The target was an RNA-binding S4 domain-containing protein from a candidate division Zixibacteria bacterium, possibly just one domain of it. Its binding site combined a helical stretch with nearby strands and loops.

Target sequence: MRIDDYLSTVFLIKRRTVAKDWIQAGKVRLNGGRTKPGHDVNAGDLIEIYYKNHKLKVEVLEVPGKSIPKAQAENYYKPIEDLEV

The binder was an antibody Fv with a heavy chain (HC) and a light chain (LC), starting as: VH: DVQLQESGPSLVKPSQTLSLTCSVTGDSGFRRIRSWIRKFPGNRLEYMGYVDYDDDKYYNPSLKSRISITRDTSKNQYYLDLNSVTTEDTATYYCANAPGDYWGQGTLVTVSA VL: DIVLTQSPATLSVTPGNSVSLSCRASQSLDKDLHWYQQKSHESPRLLIKFASQSLSGIPSRFSGSGSGTDFTLSINSVETEDFGMYFCQQALSDPHTFGGGTKLEIK

Every structure and outcome here was computed rather than measured, so the effects on binding are best read as plausible estimates. Numbering runs sequentially along each chain, not by an antibody scheme. Binder residues carry HC or LC, and all others belong to the target. Each trial was compared with the parent, the best design up to that point.

Trial 1, HC p.Tyr53Phe/p.Asp56Glu, scored above the starting design and became the parent. Without its hydroxyl, HC residue 53 in CDR-H2 lost a hydrogen bond to the Phe11 backbone but still rested against Lys70. HC residue 56 only grazed Lys70 either way, and HC Arg32 left Pro79. These contacts do not explain the gain.

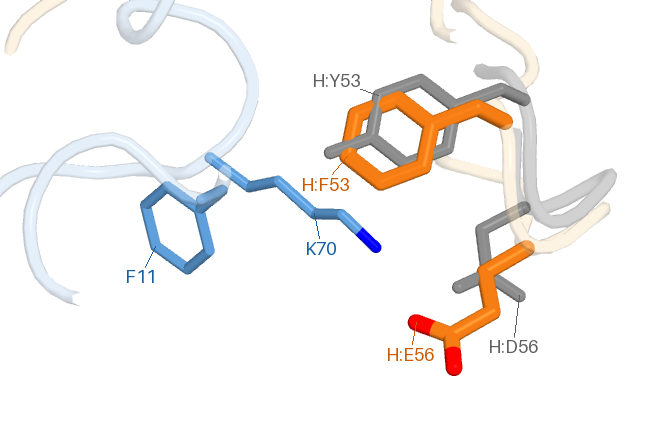
HC p.Tyr53Phe/p.Asp56Glu near Phe11 and Lys70, with old side chains gray, new ones orange and target residues blue. Here and below, any dashes link polar atoms that lie close in one sampled model; only those that persist from model to model count as bonds in the text.

Trial 2, HC p.Pro99Ala/LC p.His96Leu, was computed to be favorable, and both swaps were kept. HC Ala99 in CDR-H3 stayed against Glu74 and added a backbone hydrogen bond to Asn75, plausibly because alanine has the amide hydrogen and flexibility that proline lacks. LC residue 96 remained peripheral. Elsewhere, LC Asp32 gained a salt bridge to Lys66 while HC Asp54 lost one to Lys70, among other shifts. Neither swap can be credited alone.

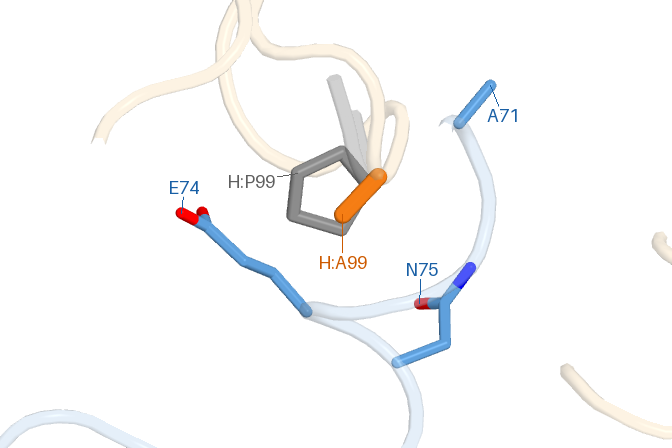
HC p.Pro99Ala beside Ala71, Glu74 and Asn75.

In trial 3, HC p.Ile33Tyr scored below the parent. The isoleucine in CDR-H1 had leaned on Lys70, and tyrosine also reached Ala73 and Glu74. However, HC Asp52 and HC Phe53 lost their packing against Lys70, suggesting that the ring crowded its neighbors.

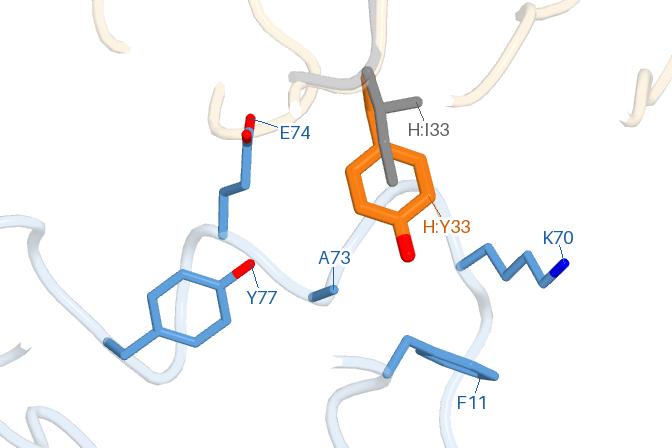
HC p.Ile33Tyr with Phe11, Lys70, Ala73, Glu74 and Tyr77.

Trial 4, HC p.Ile33Phe/p.Phe53Ile, was computed to be strongly unfavorable. HC Phe33 spread across Phe11, Lys70, Ala73 and Glu74, whereas HC Ile53 gave up the old ring's contacts with Phe11 and Lys70. CDR-H1 also rearranged: HC Arg31 traded its hydrogen bonds to the Phe11 and Leu12 backbone for a salt bridge with Glu74.

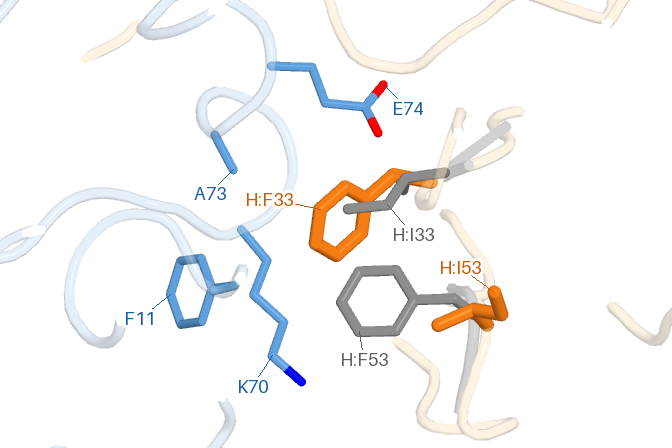
HC p.Ile33Phe/p.Phe53Ile among Phe11, Lys70, Ala73 and Glu74.

HC p.Arg32Pro/p.Ala99Thr, in trial 5, scored below the parent. Proline erased the salt bridge from HC Arg32 to Glu74 and made no lasting contact. HC Thr99 lay against Glu74 and Asn75 but lacked alanine's backbone hydrogen bond. Either polar loss could have mattered.

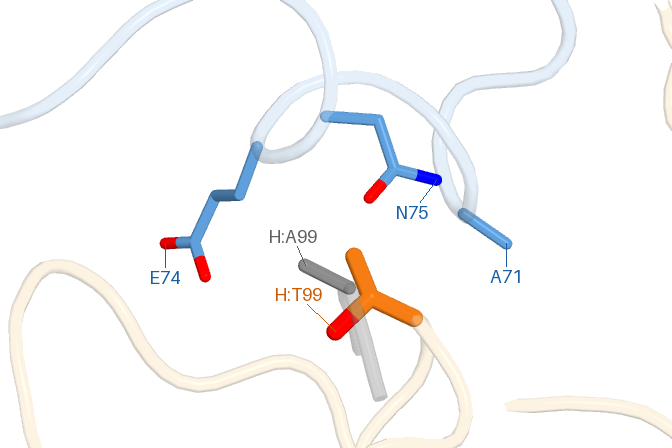
HC p.Ala99Thr near Ala71, Glu74 and Asn75.

Trial 6 introduced HC p.Asp52Tyr/p.Glu56Gln and was computed to be unfavorable. HC Tyr52 still touched Lys70 but, being neutral, could not replace aspartate's salt bridge. HC Ile33 and HC Phe53 also came off that lysine. Since HC residue 56 stayed marginal, the disruption around Lys70 seems the likelier cause.

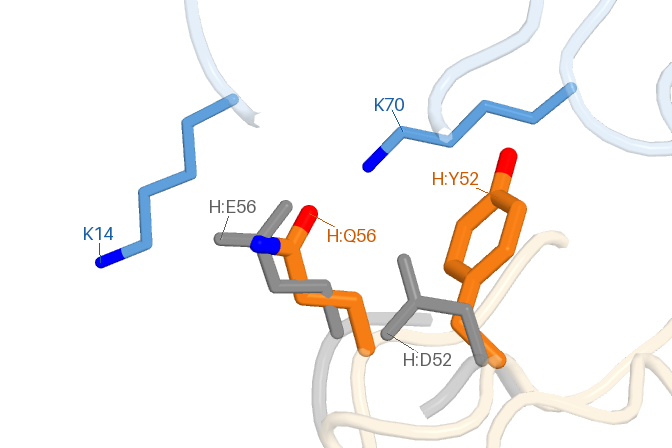
HC p.Asp52Tyr/p.Glu56Gln with Lys14 and Lys70.

With HC p.Ser28Glu/p.Glu56Leu, trial 7 scored far below the parent. HC Ser28 had hydrogen-bonded to Asp82, while glutamate found no stable partner, perhaps because the two acids repelled. Nearby, HC Phe30 left Tyr51 and His54, and HC Arg31 lost its bond to Phe11. HC Leu56 merely brushed Lys70.

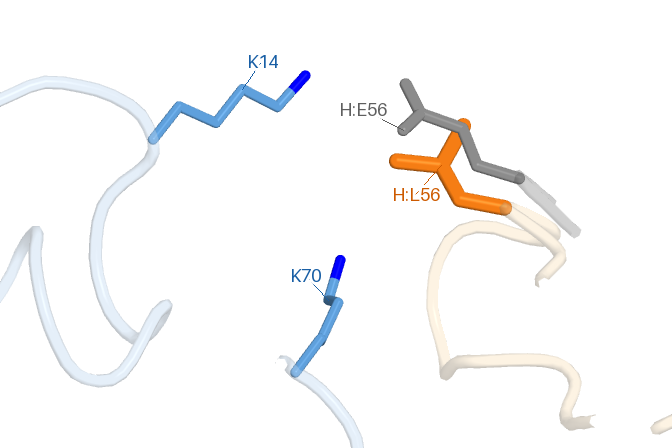
HC p.Glu56Leu near Lys14 and Lys70.

Trial 8, HC p.Arg31Ile/p.Glu56Asp, was computed to be unfavorable. HC Arg31 had hydrogen-bonded to Tyr51 and the backbone of Phe11 and Leu12, while lying against Leu12 and Tyr51. Isoleucine offered only nonpolar contact with Leu12, Leu56 and Tyr77. New salt bridges from HC Asp56 to Lys14 and Lys70 apparently did not compensate.

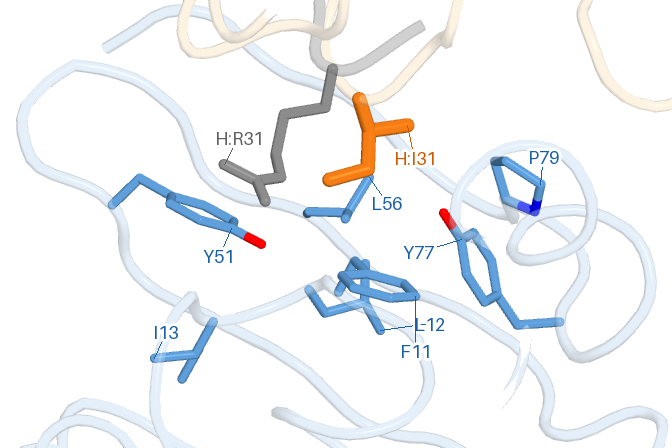
HC p.Arg31Ile among Phe11, Leu12, Tyr51, Leu56 and Tyr77.

In trial 9, the framework swap LC p.Lys49Arg scored above the parent and was carried forward. Arginine kept lysine's packing and one hydrogen bond with Asn75, though not the bond to its backbone. Across the interface, HC Asp54 regained its salt bridge with Lys70. The benefit may have been indirect, as the local contacts do not account for it.

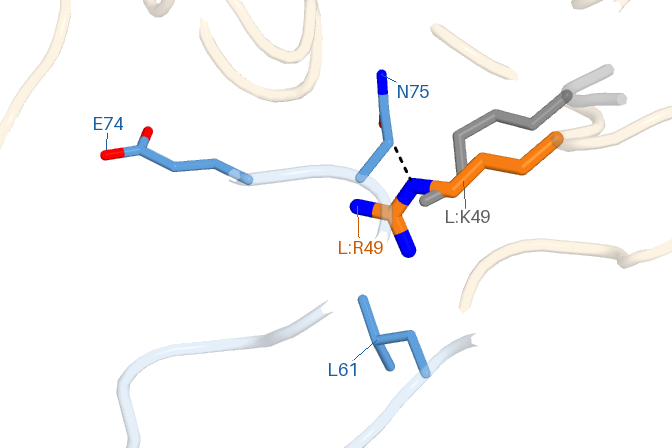
LC p.Lys49Arg beside Leu61, Glu74 and Asn75.

Trial 10, HC p.Asp54Gln/LC p.Phe50Leu, scored below the new parent. Glutamine reduced the salt bridge with Lys70 to a hydrogen bond. In CDR-L2, leucine kept Glu62 and Tyr76 but missed Asn75, which the broader ring had covered, and HC Ala99 lost its bond there too. HC Glu56 paired with Lys70 without rescuing the design.

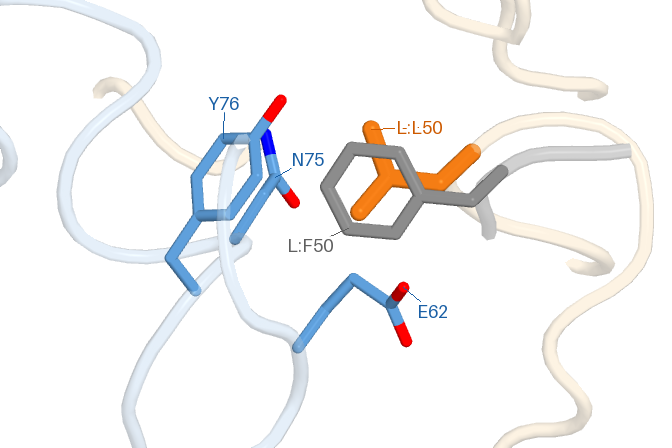
LC p.Phe50Leu with Glu62, Asn75 and Tyr76.

HC p.Arg31Phe, alone in trial 11, was computed to be strongly unfavorable. The ring settled against Tyr51, His54, Leu56 and Asp82, while HC Phe30 lost Tyr51 and Asp82. Phenylalanine cannot reproduce arginine's hydrogen bonds to the target backbone, and it appears to have competed with its neighbor for the same surface.

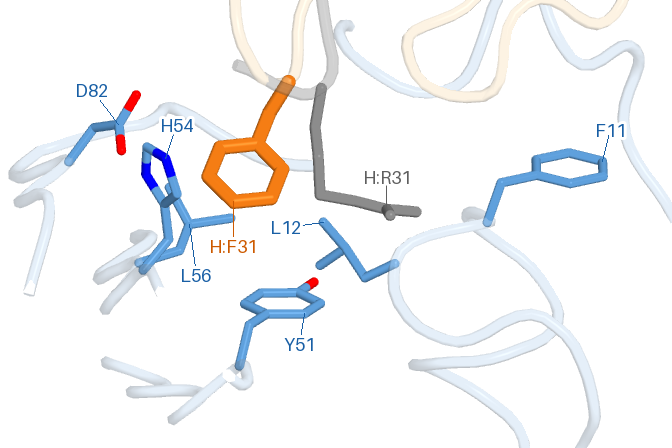
HC p.Arg31Phe among Phe11, Leu12, Tyr51, His54, Leu56 and Asp82.

Trial 12, HC p.Phe30Lys/LC p.Ala91Val, scored far below the parent. HC Phe30 had covered Tyr51, His54 and Asp82. Lysine retained only His54 of these and formed a salt bridge with Glu84. LC Val91 touched Gln72 as alanine had. Lost aromatic packing is a plausible cause, though valine may have contributed.

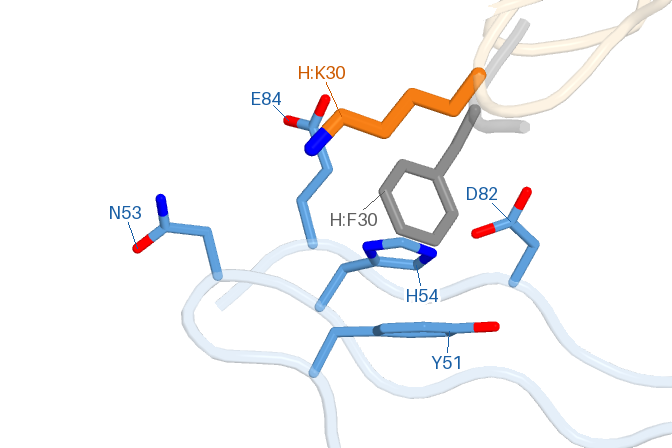
HC p.Phe30Lys near Tyr51, His54, Asp82 and Glu84.

In trial 13, HC p.Phe30Ala/p.Phe53Tyr was computed to be highly unfavorable. The small HC Ala30 made no lasting contact, HC Ser28 lost Asp82, and HC Arg31 lost Leu12, suggesting that the ring had helped seat CDR-H1. HC Tyr53 recovered its hydrogen bond to the Phe11 backbone but left Lys70.

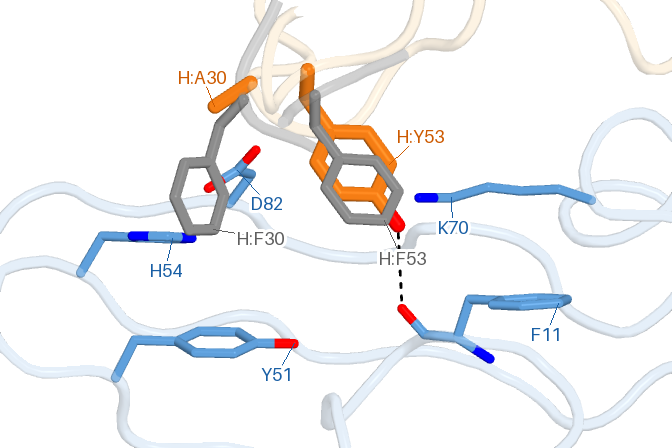
HC p.Phe30Ala/p.Phe53Tyr with Phe11, Tyr51, His54, Lys70 and Asp82.

Trial 14 made the swap HC p.Asp52Glu and scored below the parent. Glutamate preserved both the packing and the salt bridge with Lys70, yet HC Phe53 and HC Asp54 lost their hold on that lysine. Even with the charge unchanged, one extra methylene seems to have upset the cluster.

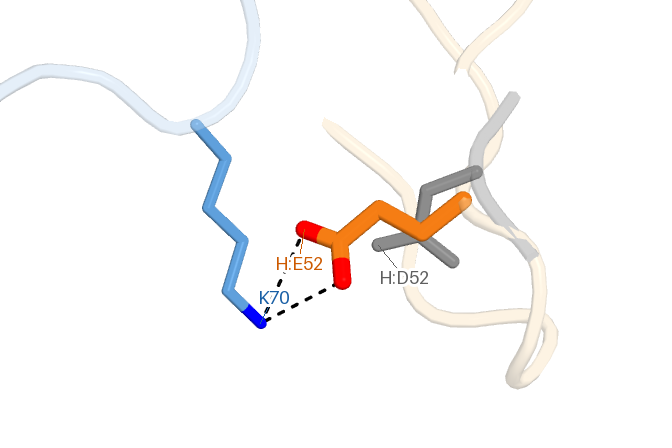
HC p.Asp52Glu beside Lys70.

Trial 15, HC p.Ile33Phe/LC p.Ala91Val, scored far below the parent. HC Phe33 reached beyond Lys70 to Ala71 and Glu74, with a backbone hydrogen bond to the latter, and LC Val91 added one to Gln72. Meanwhile, HC Ala98 left Ala71, and the bonds from HC Ala99 to Asn75 and LC His34 to Gln72 disappeared. The added bulk probably made its contacts at the expense of existing ones.

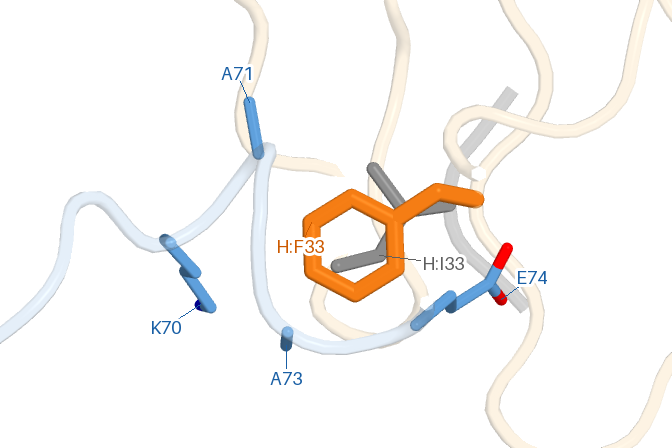
HC p.Ile33Phe near Lys70, Ala71, Ala73 and Glu74.

The best design was the one from trial 9, which scored far above the start and had a confidently predicted interface. It carried HC p.Tyr53Phe/p.Asp56Glu/p.Pro99Ala and LC p.Lys49Arg/p.His96Leu.

Final sequence: VH: DVQLQESGPSLVKPSQTLSLTCSVTGDSGFRRIRSWIRKFPGNRLEYMGYVDFDDEKYYNPSLKSRISITRDTSKNQYYLDLNSVTTEDTATYYCANAAGDYWGQGTLVTVSA VL: DIVLTQSPATLSVTPGNSVSLSCRASQSLDKDLHWYQQKSHESPRLLIRFASQSLSGIPSRFSGSGSGTDFTLSINSVETEDFGMYFCQQALSDPLTFGGGTKLEIK

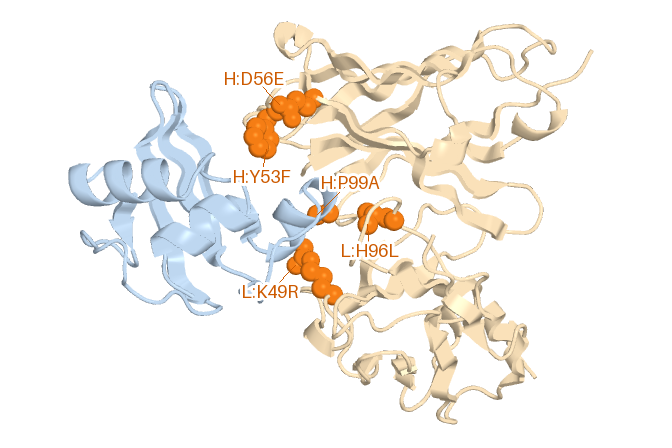
The final complex, with the target pale blue, the binder pale orange and side chains that differ from the start as orange spheres.

The predictions favored a CDR-H1 with serine at HC 28 bonding to Asp82, an aromatic ring at HC 30 over Tyr51 and His54, and arginines at HC 31 and HC 32 engaging the Phe11–Leu12 backbone and Glu74, respectively. Around Lys70, they favored short acids at HC 52 and HC 54 to meet its charge, with HC Ile33 and HC Phe53 supplying nonpolar packing. Around Asn75, they preferred a small HC Ala99, an aromatic LC Phe50 and a hydrogen-bonding LC Arg49. Single swaps supported the choices at HC 31, HC 33, HC 52 and LC 49, while the others were inferred from paired swaps.

The changes to avoid, by these predictions, were aromatic bulk at HC 33, nonpolar replacements for HC Arg31, removal of the HC Phe30 ring, a longer or neutral side chain at HC 52, and possibly valine at LC 91. A new contact was generally a poor trade when it dislodged the residues around it.